# Design review: a minibinder against YbeY

The target is endoribonuclease YbeY from *Clavibacter sepedonicus*.

Target sequence: MSIEINNESAVEVDEPLIQRLATYALDTLHVHPDAELAIVMVDEGAMEQLHVQWMDEPGPTDVLSFPMDELRPGTEDRPTPAGLLGDIVVCPQVAAEQAVTAGHSTMEEILLLTAHGILHLLGFDHAEPDEEREMFGLQRDILIGFAMSERGR

Starting binder sequence: RELNWKEKIFFRLLRKVLRERGRPSELSREEAKRIVLSFGDTAEFLRYLRENFGDDAAVKVFR

The two are predicted to dock like this:
């Protein structure tokens, strides 16, 4: 029961698919199987409130991450301890808009944002060029690897 | 009553702040839940954190 997914938005989403992506990402990053993660989908109004209140920026955004225990990725021999990764809040309406520009489906964008949020919870950032290269490289590898694993379903 | 999704975030953040201050057992889970249910919005929660744990208890959020 390590991953909780709730849809508090008016947009239908494939929660089992999000669950599988999140599980894949955590396994790939060697996170303890008992580590806890919460993912919630919210509408634009709720996201705008969070965005203004926590970051002082207007309008809704695509994803916000709330790290808790500040865990870091593990290795095969030394996985991340069990603990509370934190919360990821995604706005499917913003994801849908971004998906059009990106040329892929809304669900593909939601998976991308979920992987992005997981990396933030594990201490990655993209404030500097080297950080950006590392984080987005991992993000891309997770999304490609997950897509390949899903082909055998 | 059960915590809604936003109250769950507040609950986890309160527990995080207590842990960082070396006080993880100061409030039981039920006591923390009652405190979280007392807030009407995010602004009340952030004020509670400032008043009880100081400005350096700020929680960093990422996009």
């Amino acid at each position: 029961m390590s991953i909780e997914i709730n849809n508090e938005s008016a947009v239908e989403v494939d929660e089992p698919l999000i669950q599988r992506l999140a599980t894949y990402a955590l396994d790939t990053l060697h996170v303890h199987p008992d580590a806890e993660l919460a993912i919630v989908m919210v509408d634009e109004g709720a996201m705008e409130q969070l965005h203004v209140q926590w970051m002082d920026e207007p309008g809704p955004t695509d994803v916000l991450s709330f790290p808790m225990d500040e865990l870091r990725p593990g290795t095969e021999d030394r996985p991340t301890p069990a603990g509370l990764l934190g919360d990821i809040v995604v706005c499917p309406q913003v994801a849908a808009e971004q998906a059009v520009t990106a040329g892929h489906s809304t669900m593909e964008e939601i998976l991308l944002l979920t992987a992005h949020g997981i990396l933030h919870l594990l201490g990655f950032d993209h404030a500097e060029p080297d950080e950006e290269r590392e984080m987005f490289g991992l993000q891309r590898d997770i999304l490609i690897g997950f897509a390949m694993s899903e082909r055998g379903r | 009553r059960e915590l809604n999704w936003k109250e769950k975030i507040f609950f986890r953040l309160l527990r995080k702040v207590l842990r960082e201050r070396g006080r993880p057992s100061e409030l039981s889970r039920e006591e923390a839940k009652r405190i979280v249910l007392s807030f009407g919005d995010t602004a009340e929660f952030l004020r509670y954190l400032r008043e009880n744990f100081g400005d350096d208890a700020a929680v960093k959020v990422f996009r």

Prediction, rather than measurement, supplies every structure and outcome in this review.

## The binder's C-terminal tail and helix 3

Step 1 applies F62Y/R63K to the starting design, the first incumbent. Binder F62 pairs its backbone with target S65 and rests against P67, H120 and D125. Binder R63 contacts target M55 and T61, forms a salt bridge with D62, and hydrogen-bonds through its backbone to H116, H120 and H126. In summary, the prediction is a neutral change, and the incumbent stays. Y62 keeps the same partners, while K63 reaches target H51 and E57 and gives up D62 and H116. Retaining an aromatic ring and a positive charge may explain the tolerance.

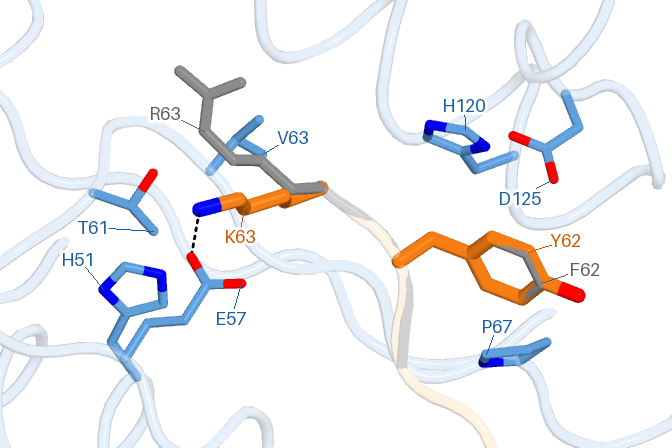
F62Y/R63K, with old side chains in gray, new ones in orange, and target residues including H51, E57, P67 and H120 in blue. The close-ups each come from a single predicted structure, whose polar contacts are dashed; a bond that most other predictions lack is treated as absent in the text.

Step 2 is T42G/L46K, in helix 3. Both old residues lie against target W54, and T42 also hydrogen-bonds to target Q53. By prediction, this variant should bind more tightly, and it becomes the incumbent. G42 only grazes Q53, while K46 keeps the W54 contact and hydrogen-bonds to the Q53 backbone. Lysine plausibly suits this spot by offering both a hydrocarbon stem and a polar tip, though either substitution could be responsible.

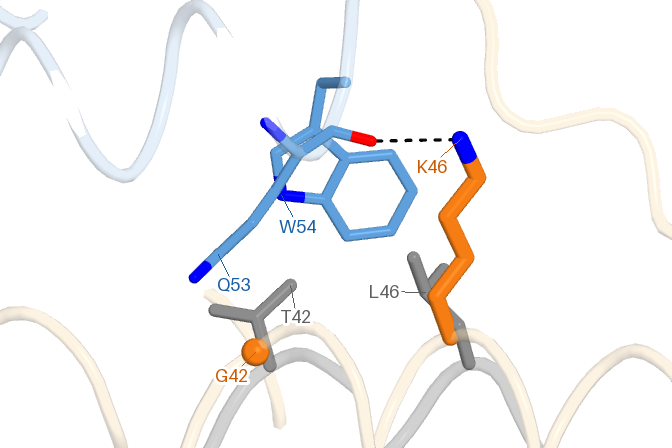
T42G/L46K beside target Q53 and W54.

Step 3 is F62Y/R63H. Binder F62 sits as before, while R63, still against target M55 and T61, now bonds with H51 and E57. The pair probably leaves predicted binding about as tight, and is not carried forward. Y62 preserves the contacts of F62, and H63 hydrogen-bonds to target T61 and D62, perhaps offsetting the lost salt bridge to E57.

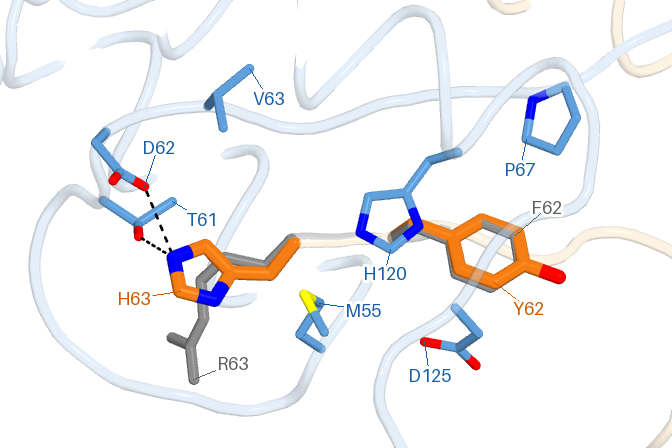
F62Y/R63H among target M55, T61, D62, P67 and H120.

Step 4 is K46Q/F62Y. Binder K46 engages the target's Q53 backbone and W54, and F62 lies by target P67, H120 and D125. Predicted affinity worsens, so the incumbent stands. Both new residues retain the old interactions, which leaves the loss unexplained by contacts. Since F62Y appears in two neutral variants, removal of the lysine's charge is the likelier cause.

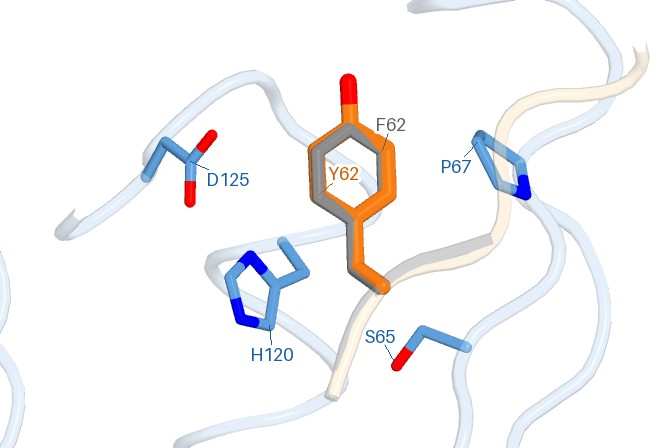
F62Y with target S65, P67, H120 and D125.

Step 5 is P24A/F62Y/R63H. Binder P24 is a loop residue with no lasting target contact; F62 and R63 sit as they do going into step 3. Judged against the incumbent, the trio confers improved computed binding, and all three substitutions are adopted. Y62 and H63 repeat their step 3 contacts, and A24 has no consistent partner. Only P24A separates this variant from that neutral one, so it appears to make the difference here, possibly through the loop's conformation.

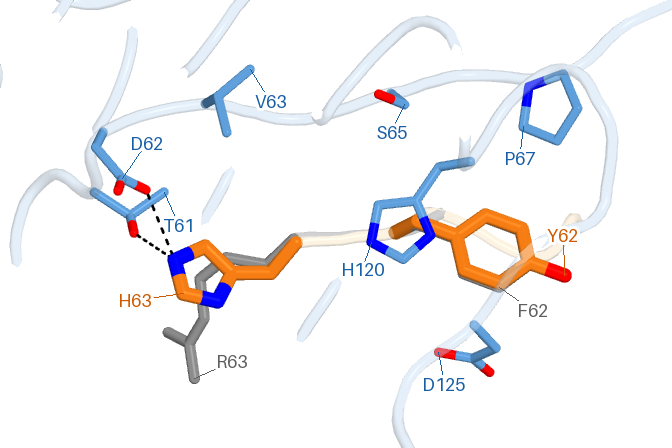
F62Y/R63H near target T61, D62, S65, P67 and H120.

## Helix 1 and the surrounding contacts

Step 6 is R12Y/Y62W. Binder R12, in helix 1, lies along target M68 and L84 and forms a salt bridge with D87; Y62 pairs with the target's S65 backbone. My read of the prediction is a large loss in affinity, and the incumbent holds. The variant cannot be placed reliably on the target. Losing the salt bridge or crowding the tail with a larger ring could each contribute.

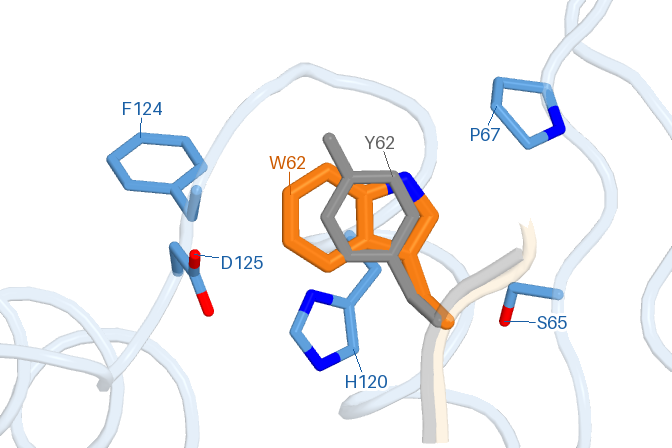
Y62W beside target S65, P67, H120, F124 and D125.

Step 7 is F10L/R12L. Binder F10 leans on target W54, and R12 spans target M68, L84 and D87. The predicted result is a setback, and neither substitution is kept. L12 retains the hydrophobic partners but loses D87, L10 scarcely reaches W54, and binder L13 loses target F66. The missing charge pair and reduced aromatic packing are both plausible causes.

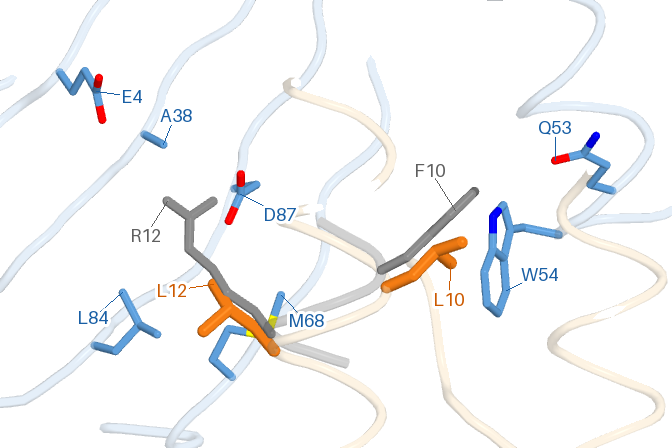
F10L/R12L with target W54, M68, L84 and D87.

Step 8 is K16I/G42N/V61F. Binder K16 contacts target M68, hydrogen-bonds to the P67 backbone and pairs with E70. G42 skims target Q53, and V61 nestles among target W54, L64 and F66. This variant is expected to bind far less tightly and is dropped. No dependable bound structure emerges. Phenylalanine may overfill the valine's site, and isoleucine cannot make lysine's polar bonds, but the effects are not separated.

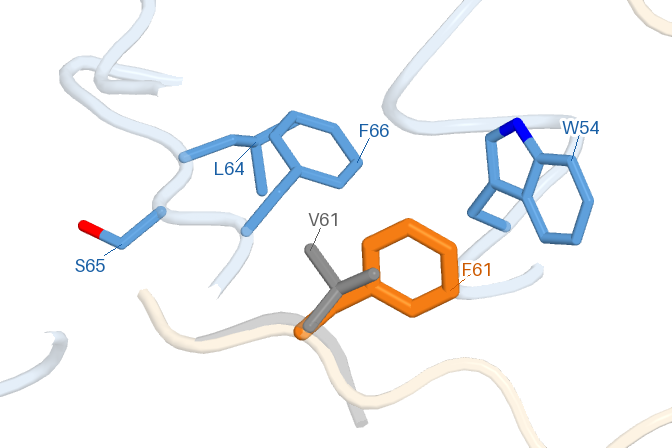
V61F among target W54, L64, S65 and F66.

Step 9 is I9A/L13F/H63R. Binder I9 touches target F66 and D87, L13 touches target W54, F66 and M68, and H63 bonds to target T61 and D62. The trio probably leaves modelled binding much weaker, so the incumbent remains. The new contacts are too uncertain to describe. Arginine at 63 is tolerated in earlier designs, which points toward disturbed packing along helix 1.

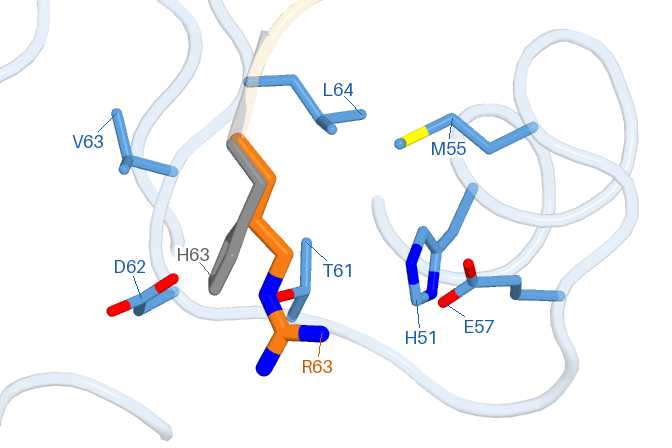
H63R near target H51, M55, E57, T61 and D62.

Step 10 is I9S/A43Y/F45L. Binder I9 meets target F66 and D87; in helix 3, A43 brushes target Q53 and F45 rests on W54. Computed affinity falls sharply, and the variant is set aside. Its placement on the target is unresolved. A small polar serine would probably cover F66 poorly, although the helix 3 substitutions may matter as much.

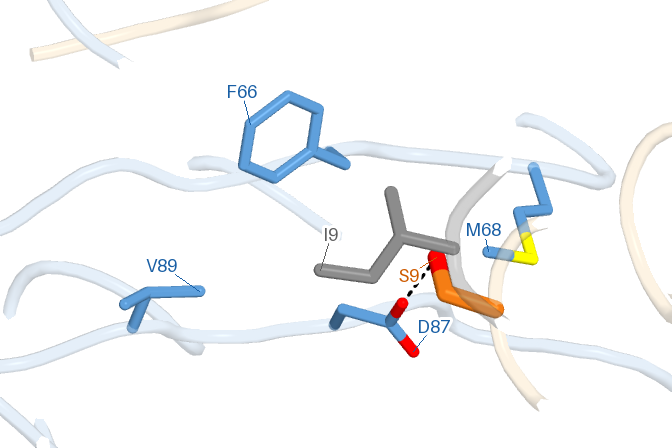
I9S with target F66, M68, D87 and V89.

Step 11 is K16L/K46S. Binder K16 engages target P67, M68 and E70, while K46 hydrogen-bonds to the target's Q53 backbone. Against the incumbent, the pair confers greatly diminished predicted binding and is not retained. L16 keeps only M68, and S46 touches Q53 and W54 without the hydrogen bond. In the tail, binder K60 gains target P67 and H63 loses target H126. Simple packing seems a poor replacement for the lysines' polar interactions.

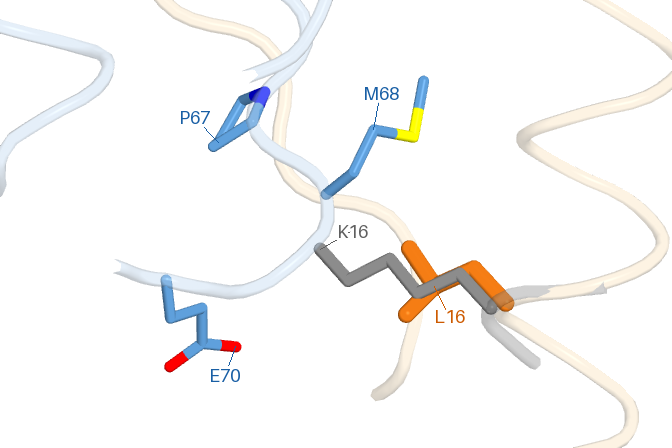
K16L beside target P67, M68 and E70.

## Around target W54 and D87

Step 12 is G42L/K46L. Binder G42 makes only glancing contact with target Q53, whose backbone accepts a hydrogen bond from K46. I read the prediction as a large loss in affinity, leaving the incumbent in place. Both leucines reach target W54, but the hydrogen bond disappears, and binder W5, F10 and L13 lose target V89, W54 and F66 respectively. Added bulk on helix 3 may unseat helix 1.

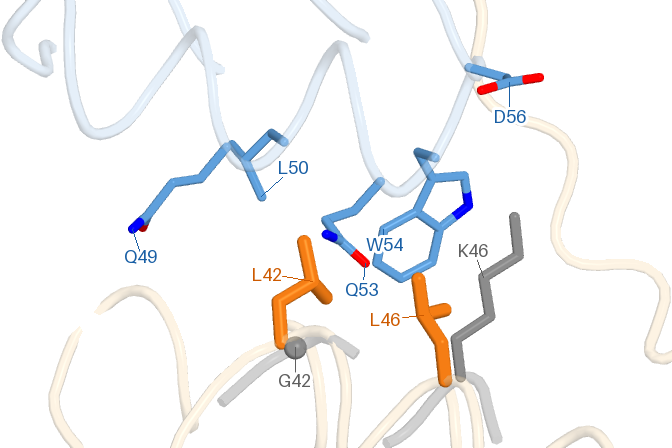
G42L/K46L with target Q49, L50, Q53, W54 and D56.

Step 13 is R12W/Y62R. Binder R12 pairs with target D87 beside M68 and L84, and Y62 rests against target P67, H120 and D125. The computed verdict is a major setback, and the pair is discarded. There is no trustworthy model of this complex. As in step 6, positions 12 and 62 change together, so the cost could lie in the lost salt bridge, the altered tail, or both.

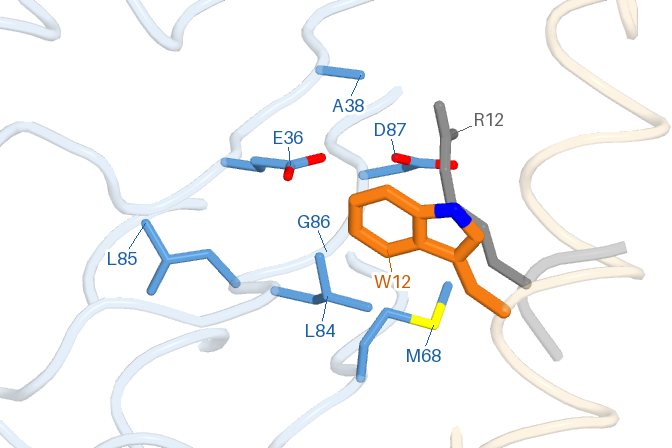
R12W among target A38, M68, L84 and D87.

Step 14 is I9V/F10N. Binder I9 contacts target F66 and D87, and F10 contacts target W54. According to the prediction, this variant should bind far less tightly, and the incumbent continues. V9 keeps both partners, N10 hardly meets W54, and binder L13 loses F66. Thinning the hydrophobic face of helix 1 is a reasonable explanation, though the contact changes are modest for so large a drop.

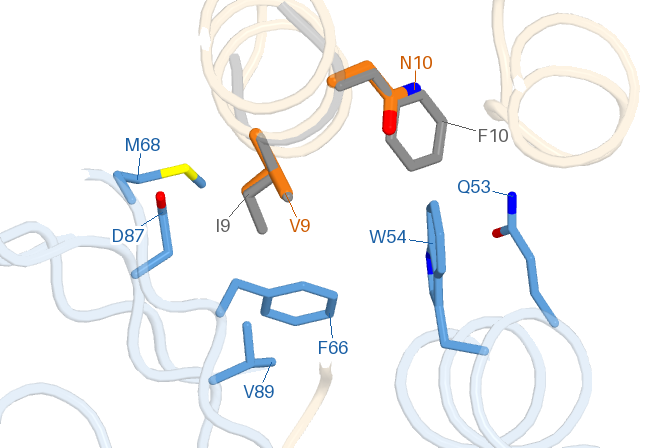
I9V/F10N near target W54, F66, M68 and D87.

Step 15 is K46E/L49Q, in helix 3. Binder K46 bonds to the target's Q53 backbone, and L49 lies at the edge of target W54. The pair probably leaves predicted binding much weaker and goes no further. E46 touches Q53 without that bond, and Q49 remains marginal. Binder G42 gains a backbone hydrogen bond to Q53, while F10 loses W54. A negative charge near target D56 may be unfavorable, but L49Q could also contribute.

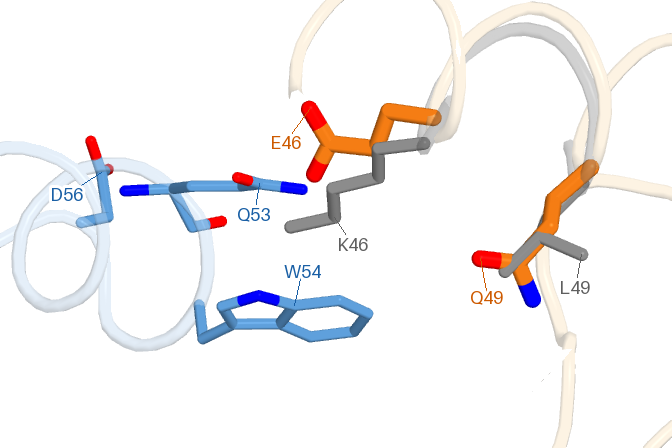
K46E/L49Q beside target Q53, W54 and D56.

Step 16 is A57V/V59I, in the binder's tail. A57 has no persistent target contact, and V59 just reaches target W54. Predicted affinity improves, and this variant becomes the incumbent. I59 now sits against W54, while V57 still lacks a partner. Binder G42 gains a backbone hydrogen bond to target Q53, and F10 loses W54. Isoleucine's extra carbon may cover the indole better, although an indirect effect of V57 is possible.

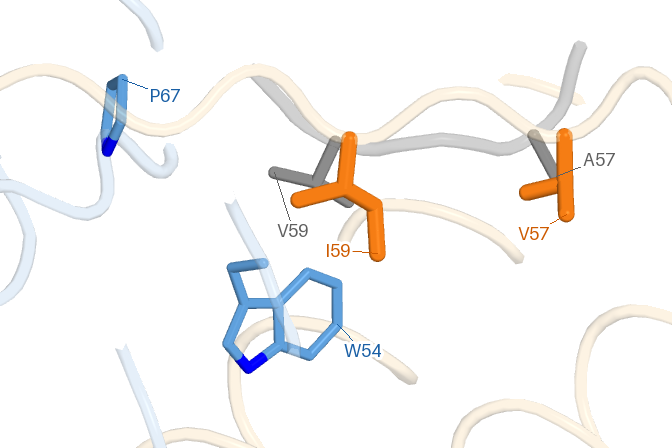
A57V/V59I with target W54 and P67.

## The whole interface

The best design overall is the step 16 variant, which carries P24A/T42G/L46K/A57V/V59I/F62Y/R63H. It is predicted to bind far better than the start, with a confidently modelled interface.

Final binder sequence: RELNWKEKIFFRLLRKVLRERGRASELSREEAKRIVLSFGDGAEFKRYLRENFGDDVAIKVYH

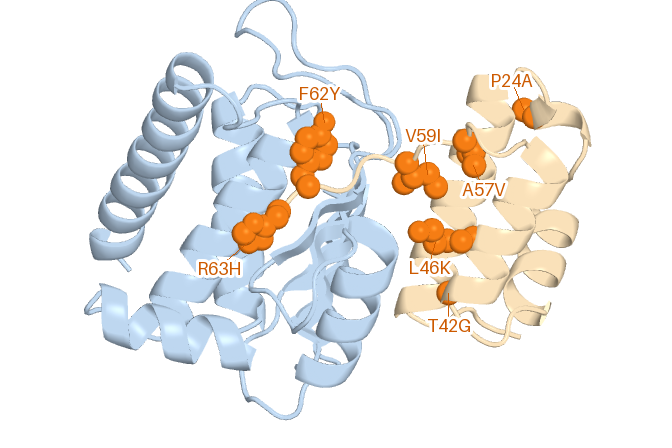
The final complex, with the target in pale blue, the binder in pale orange, and side chains that differ from the start as orange spheres.

On helix 1, the predictions favor a hydrophobic face edged with positive charges. Binder W5, I9 and L13 cover a target surface that includes V40, L50, W54, F66 and M68. Binder K8, R12, K16 and R19 pair with target E4, D87, E70 and D69 respectively. W5, K8 and R19 are never varied, so their value is inferred from contacts alone.

Around target Q53 and W54, the favored combination is glycine at binder position 42, lysine at 46, and hydrophobic F45, I59 and V61. The tail accepts phenylalanine or tyrosine at 62, whose backbone pairs with target S65, and arginine, lysine or histidine at 63. Away from the interface, alanine is preferred to proline at 24.

The predictions disfavor variants that remove the charges at binder positions 12, 16 or 46, shrink I9 or F10, add bulk at 42 or 61, or put tryptophan or arginine at 62. Each of these comes bundled with other substitutions, so they are cautions rather than isolated effects.